The target is a type II toxin-antitoxin system RelE/ParE family toxin from Pseudomonadota.

Target sequence: MESKHSWPVIWTPRAHAEYLSAVRYIAAERPAIAIEQGNLVRQAAGGLADYPRVGRPGRRRGTRELVVPGTPLIVVYRIQEQEARQIQIIRFLHGAQ

Starting binder: DELERELAEAFIKYLENEGDDEKAEKLLKRYLKLIKKLLKEVDKEDDSSDTRYLKAFLKRFRRQVKAQLRAVIARRRRR

Structure prediction before any mutation:
């Protein structure tokens, strides 16, 4: 029995650019916080490989949203089951957006 | 303070190049050097709750960066 249902986690170019922009924005004033929060995002996004449905249903049909614990940051993703079984991170948002 | 800014910049550059294992290896090595430098500077300061927190964070982060560097090196050798 496969005890893990590990899914590849893929960032779209847009989501990756949004994540970089958020890290840069935080780093402009608080460099250590930017590193810490950027790292928390990577850990949370990595966890989707094992728990793809942990995020809440998103605003747009077919999407889910994961709030990164301890931060105002949100990973928006979809679960792709056809063709290539994977988690696609499609957007990265700051919480009050 | 200036070292923290350099470290954040190095982190961002690594993130920009995560998909390129050759560039990622170079950037992770530079990143480890900066972490080691900052740890030495923090070790010179008076012991405080802020200093202890920063030191613990940097040590944990160094371990993570080393693990990522090993993974990158392993991928490059397999090609």
């Amino acid at each position: 029995m496969e005890s893990k249902h590990s899914w590849p986690v893929i960032w779209t170019p847009r989501a990756h650019a949004e994540y970089l922009s958020a890290v840069r924005y935080i780093a402009a004033e608080r460099p250590a916080i930017a590193i810490e929060q950027g790292n928390l995002v990577r850990q949370a996004a990595g966890g989707l490989a094992d728990y793809p449905r942990v995020g809440r249903p998103g605003r747009r049909r077919g999407t889910r949203e994961l709030v990164v614990p301890g931060t105002p940051l949100i990973v928006v993703y979809r679960i792709q089951e056809q063709e290539a079984r994977q988690i696609q991170i499609i957007r990265f948002l700051h919480g009050a957006q | 303070d200036e070292l923290e800014r350099e470290l954040a910049e190095a982190f961002i550059k690594y993130l920009e190049n995560e998909g390129d294992d050759e560039k990622a290896e170079k950037l992770l090595k530079r990143y480890l050097k900066l972490i080691k430098k900052l740890l030495k500077e923090v070790d010179k300061e008076d012991d405080s709750s802020d200093t202890r927190y920063l030191k613990a964070f940097l040590k944990r982060f160094r371990r993570q960066v080393k693990a990522q560097l090993r993974a990158v090196i392993a991928r490059r050798r397999r090609r």

All structures and binding outcomes here are computed by a model, not measured.

## Trial 1: L7F and L15Y

Both changes put aromatic rings in the binder's first helix. L7 packs against the target's I35, while L15 touches the target's Y19, L20 and R42 and hydrogen-bonds through its backbone to H16. The variant ranks worse than its parent, the starting design. The model cannot place it with confidence, perhaps because one or both rings are too bulky.

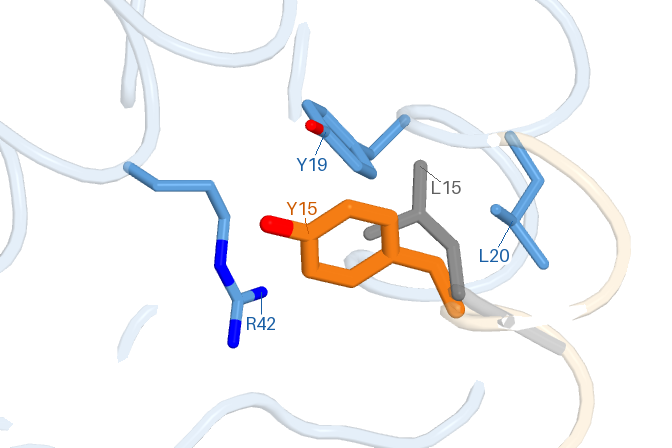
L15Y beside the target's Y19, L20 and R42, with the old side chain gray, the new one orange and target residues blue. Each close-up shows one of several predicted models, with close polar atoms joined by dashes; the description keeps to bonds found in a majority of the models.

## Trial 2: I12V and E16D

Two first-helix side chains each lose a carbon. I12 rests on the target's V23 and R24, and E16 lies against the target's L20 and forms a salt bridge with R24. This pair scores below the parent and has no reliable pose. The chemistry is preserved, so lost reach or weaker helix formation may be responsible.

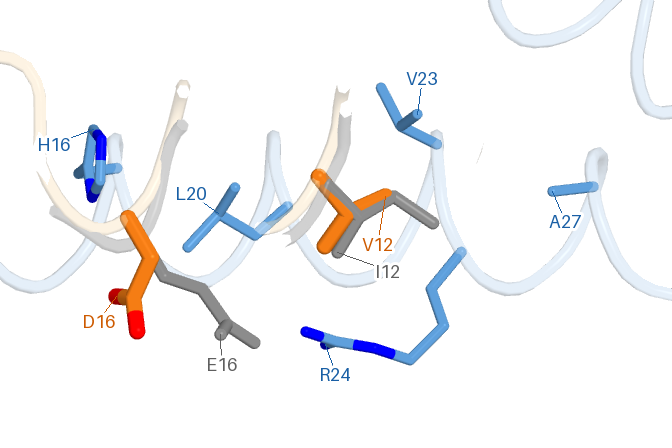
I12V and E16D with the target's H16, L20, V23, R24 and A27.

## Trial 3: A8L and I12V

The binder's A8, which sits against the target's P31 and I35, grows, while I12 again shrinks over the target's V23 and R24. By the model, binding becomes less likely. The pose is uncertain, and leucine may crowd a tight spot, though I12V could also explain the loss.

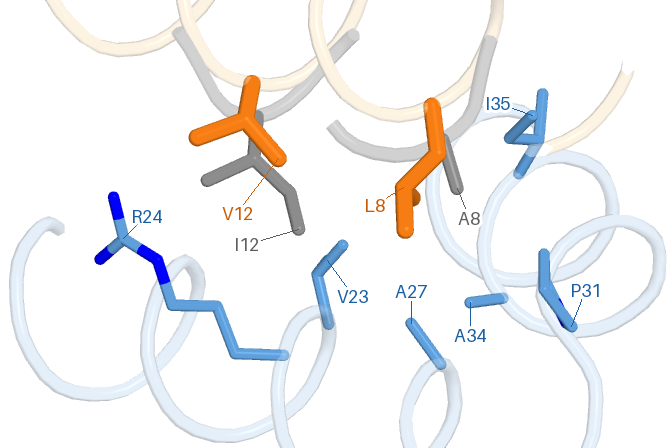
A8L and I12V with the target's V23, R24, A27, P31, A34 and I35.

## Trial 4: I12V and Y14T

The same shortening of I12 now accompanies a change at the binder's Y14, which only grazes the target's R42. The design ranks worse, again without a dependable pose. Three losses sharing I12V cast suspicion on valine, but it is never tested alone, and threonine is also a poor helix former.

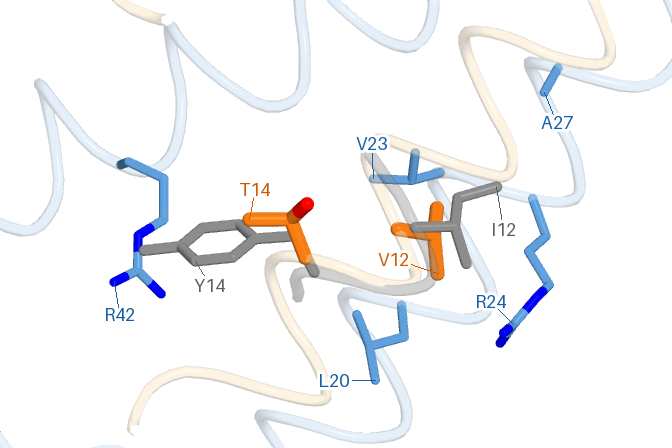
I12V and Y14T with the target's L20, V23, R24, A27 and R42.

## Trial 5: F11H and I12F

The binder's F11 lies across the target's V23, I35 and G38, and neighboring I12 shares the contact with V23. Replacing both scores below the parent. No convincing complex emerges. Histidine is probably too polar for this hydrophobic patch, and phenylalanine may be too large at position 12.

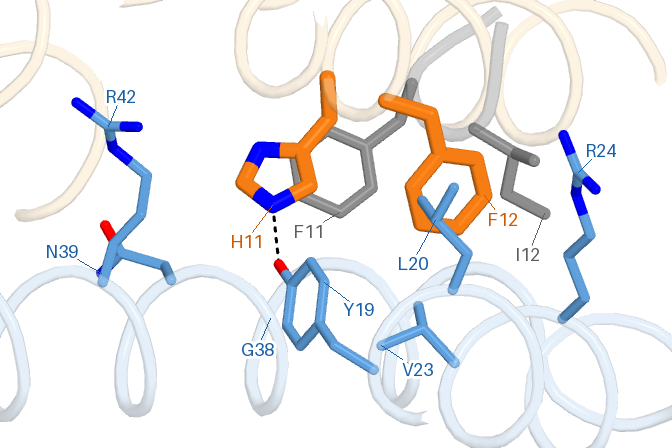
F11H and I12F with the target's Y19, L20, V23, R24, G38, N39 and R42.

## Trial 6: G19K and R79Q

The binder's G19 is in the loop after the first helix, and R79 ends the chain. Neither keeps a steady contact with the target. The variant ranks better and becomes the parent. The new residues make no lasting contact either, so the interface does not explain the gain.

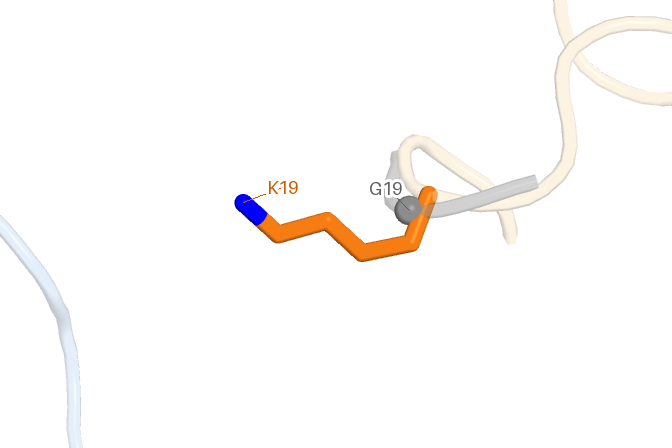
G19K, with no target residue close enough to draw.

## Trial 7: E16Y and F57Y

Tyrosine replaces the binder's E16, which touches the target's L20 and R24, and its third-helix F57, which packs against the target's I35 and E36. The result scores far below the parent. Its placement is unreliable, but tyrosine cannot keep the salt bridge to R24, and the added hydroxyl at 57 may disturb close packing.

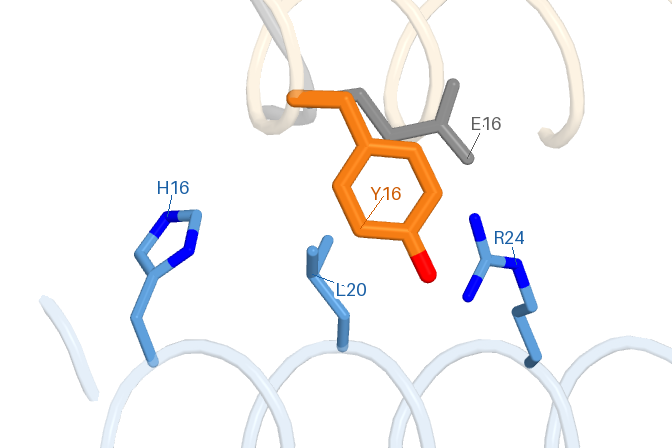
E16Y laid onto the parent's pose, with the target's H16, L20 and R24.

## Trial 8: E4Q and F61M

Near the binder's N-terminus, E4 just brushes the target's P31, A32 and I35. In the third helix, F61 packs against the target's I35 and N39. The model rates this variant more likely to bind, and both changes carry forward.

Q4 settles on P31, M61 keeps only I35, and the binder's Y14 gains a hydrogen bond to the target's R42. A neutral side chain may suit the proline better, or a flexible one may fit I35 better than a ring.

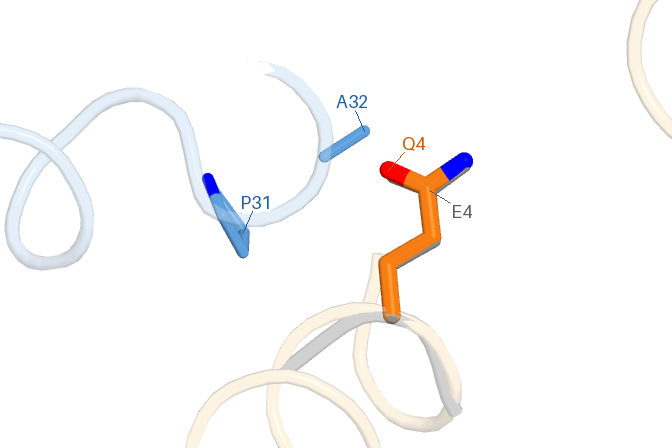
E4Q with the target's P31 and A32.

## Trial 9: Q64Y

Q64, in the binder's third helix, packs against the target's N39 and hydrogen-bonds to it. With tyrosine there, the design ranks worse.

Y64 bonds to the target's R42 instead, and the binder's M61 picks up N39. Meanwhile, the binder's Y14, L15 and E18 lose their contacts with the target's R42, V23 and H16, respectively. The large ring seems to gain its bond at the expense of contacts elsewhere.

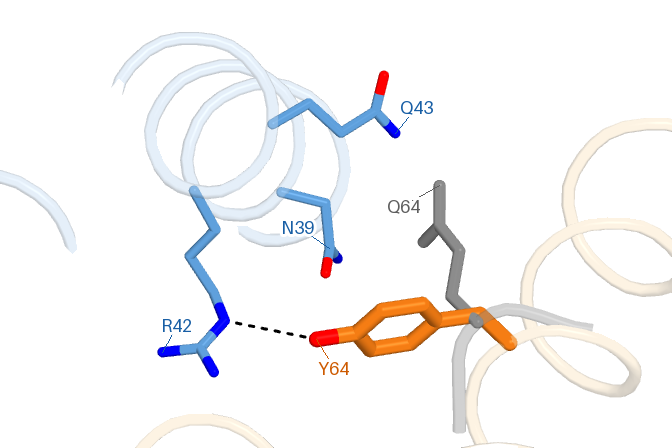
Q64Y with the target's N39, R42 and Q43.

## Trial 10: Y53L and R60E

Both third-helix residues engage the target's E36, Y53 by a hydrogen bond and R60 by a salt bridge. The variant scores below the parent. Neither replacement holds a target contact, and the binder's F57 leaves the target's A32. Leucine has no side-chain donor and glutamate should repel E36, so either could contribute.

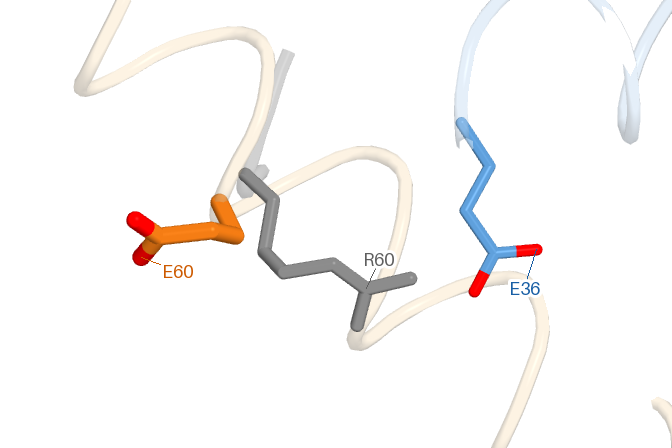
R60E with the target's E36.

## Trial 11: A8G and E18D

The binder's A8 loses the methyl group that meets the target's P31 and I35. Its loop residue E18, hydrogen-bonded to the target's H16 and salt-bridged to R42, is shortened. Predicted binding is less likely than for the parent. G8 hardly reaches its partners, and D18 keeps R42 but loses H16. Both side chains may be too short, and glycine may also loosen the helix.

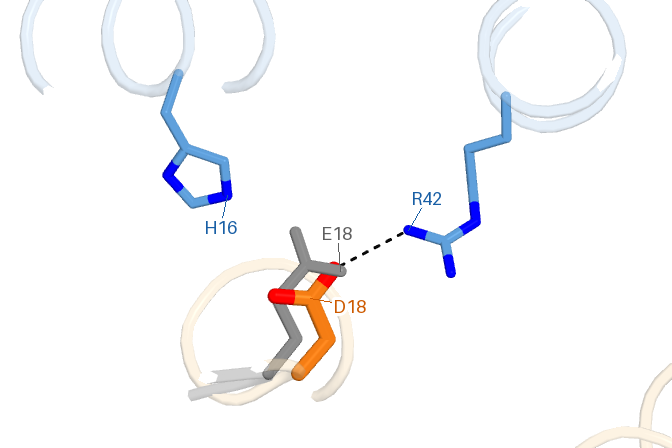
E18D with the target's H16 and R42.

## Trial 12: E16L and E18L

Leucines replace two binder glutamates, E16 paired with the target's R24 and E18 with the target's R42 and H16. This design ranks far worse, and the model finds no trustworthy pose. Removing the partners of both arginines is the likely cause.

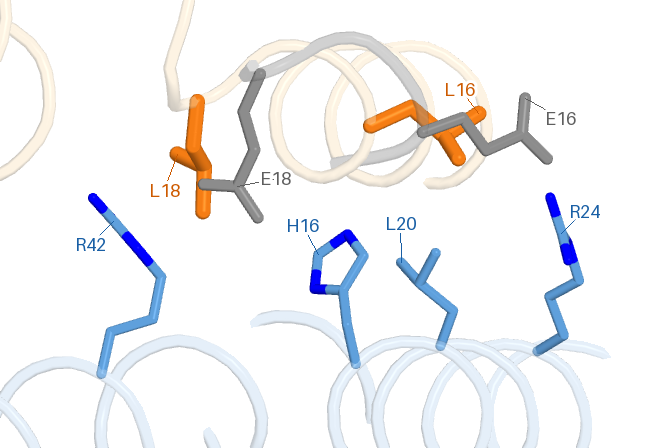
E16L and E18L with the target's H16, L20, R24 and R42.

## Trial 13: Q64M

Methionine replaces the binder's Q64, whose amide bonds to the target's N39. The variant scores about level with the parent, which stays. M64 packs against the target's N39 and Q43, while the binder's F57 loses the target's A32. The hydrogen bond appears dispensable, at least when packing replaces it.

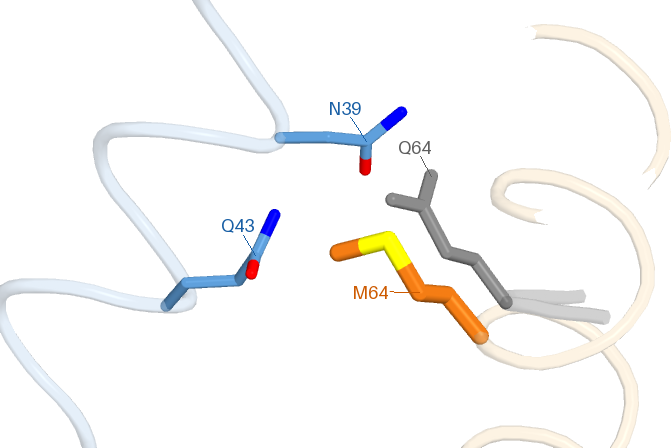
Q64M with the target's N39 and Q43.

## Trial 14: A8V and R60N

The binder's A8 gains a branched side chain against the target's P31 and I35, and R60 gives up the charge that pairs with the target's E36. By the model, the variant is far less likely to bind. V8 keeps both contacts, but N60 has no stable partner. The lost salt bridge may matter, as may the fit of valine in a closely packed helix.

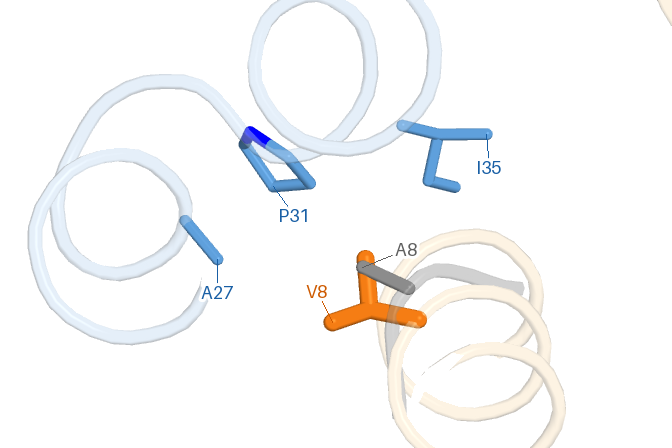
A8V with the target's A27, P31 and I35.

## Trial 15: A8G and L15Q

Glycine again replaces the binder's A8 beside the target's P31 and I35. L15, which in this parent packs against the target's Y19, L20, V23 and R42, turns polar. The pair scores far below the parent, with no well-defined pose. The drop exceeds that of trial 11, which also contains A8G, hinting that position 15 needs a hydrophobic side chain.

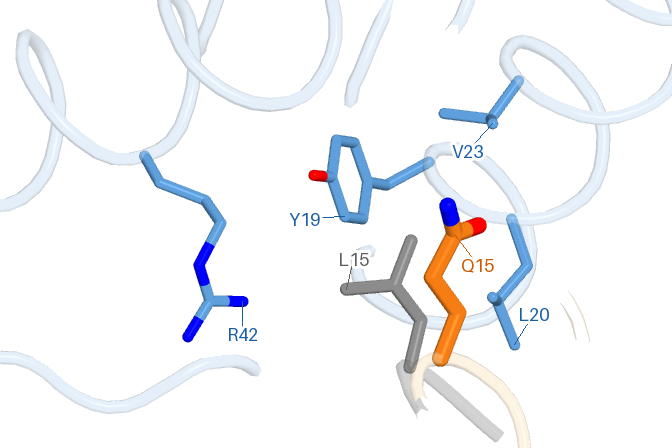
L15Q laid onto the parent's pose, with the target's Y19, L20, V23 and R42.

## Trial 16: M61L

The binder's M61 packs against the target's I35. Leucine ranks better and is kept in the new parent.

L61 touches the same residue, while the binder loses the Y14 bond to the target's R42, the L15 backbone bond to H16 and the F57 contact with A32. The contacts alone do not explain the gain, though the less flexible leucine may fit I35 more snugly.

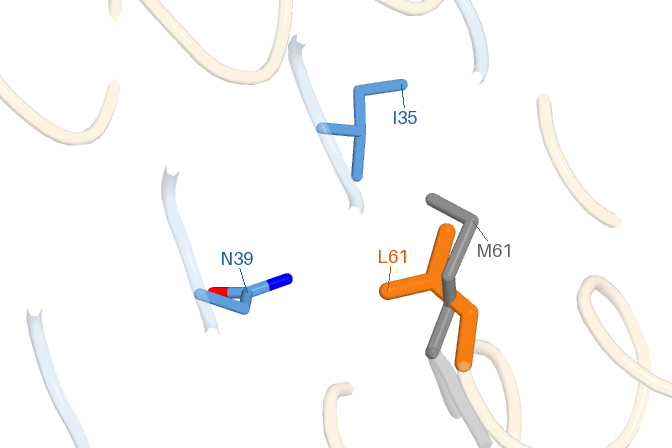
M61L with the target's I35 and N39.

## Trial 17: Q4L and D21N

The binder's Q4 rests on the target's P31, and D21, in the second helix, has no regular target contact. The ranking is essentially unchanged, so the parent stays. L4 still meets P31 and N21 gains no partner, consistent with both positions being tolerant.

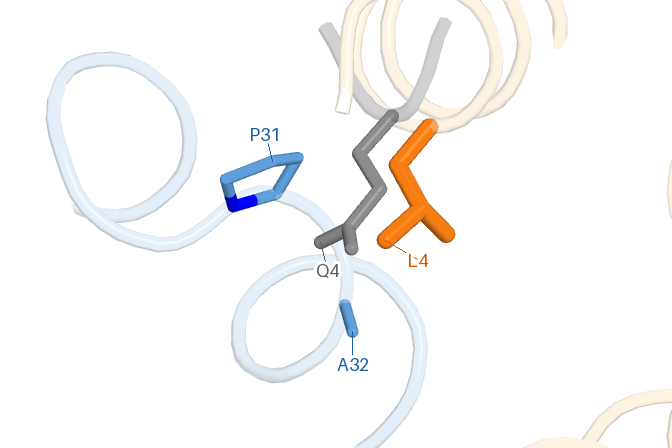
Q4L with the target's P31 and A32.

## Trial 18: Q4L, D21N, Q64D and R76I

The previous pair returns with two changes in the binder's third helix. In this parent, Q64 only skims the target's N39 and Q43, and R76 has no steady contact. The variant scores above the parent, and all four changes are kept.

L4 stays on the target's P31, the other three hold no contact, and the binder's E9 gains a salt bridge to the target's R24. Since the first pair makes little difference alone, Q64D, R76I or the combination probably helps indirectly.

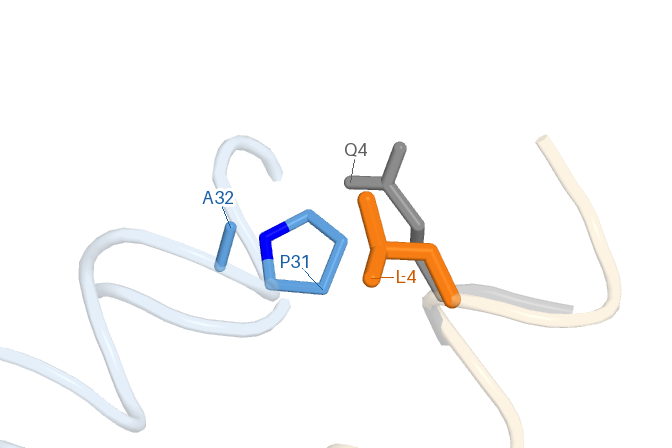
Q4L, one of the four changes, with the target's P31 and A32.

## The resulting design

The trial 18 variant is the best overall. It ranks far better than the start and has a confidently predicted interface. Its net changes are E4L, G19K, D21N, F61L, Q64D, R76I and R79Q.

Final binder: DELLRELAEAFIKYLENEKDNEKAEKLLKRYLKLIKKLLKEVDKEDDSSDTRYLKAFLKRLRRDVKAQLRAVIARIRRQ

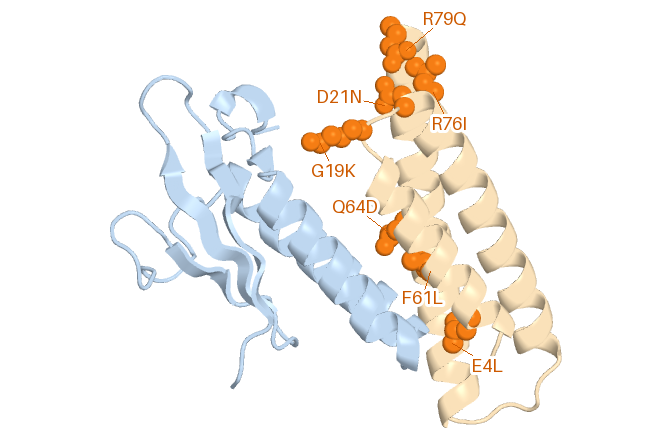
The final complex, with the target pale blue, the binder pale orange and side chains that differ from the start as orange spheres.

## What this target wants

The predictions favor a hydrophobic helix face against the target's Y19, L20, V23, P31 and I35. The binder supplies it with L7, a small A8, an aromatic F11, and aliphatic I12 and L15. Its third helix adds F57 and L61 against the target's I35, and the preference for leucine over methionine at 61 is the only gain traced to a single change.

Around this core, the model favors complementary polar groups: the binder's E9 and E16 for the target's R24, E18 for the target's R42, and Y53 for the target's E36. The binder's R60 also seems worth keeping, although its salt bridge is not among the final contacts. Binder positions 4 and 64 are more permissive, apart from tyrosine at 64.

The predictions argue against enlarging, shrinking or adding polarity to the first helix's core residues, shortening or neutralizing the binder's E16 and E18, and removing the partners of the target's E36. Those losses all come from paired changes, so the evidence is firmer for each region than for any one residue.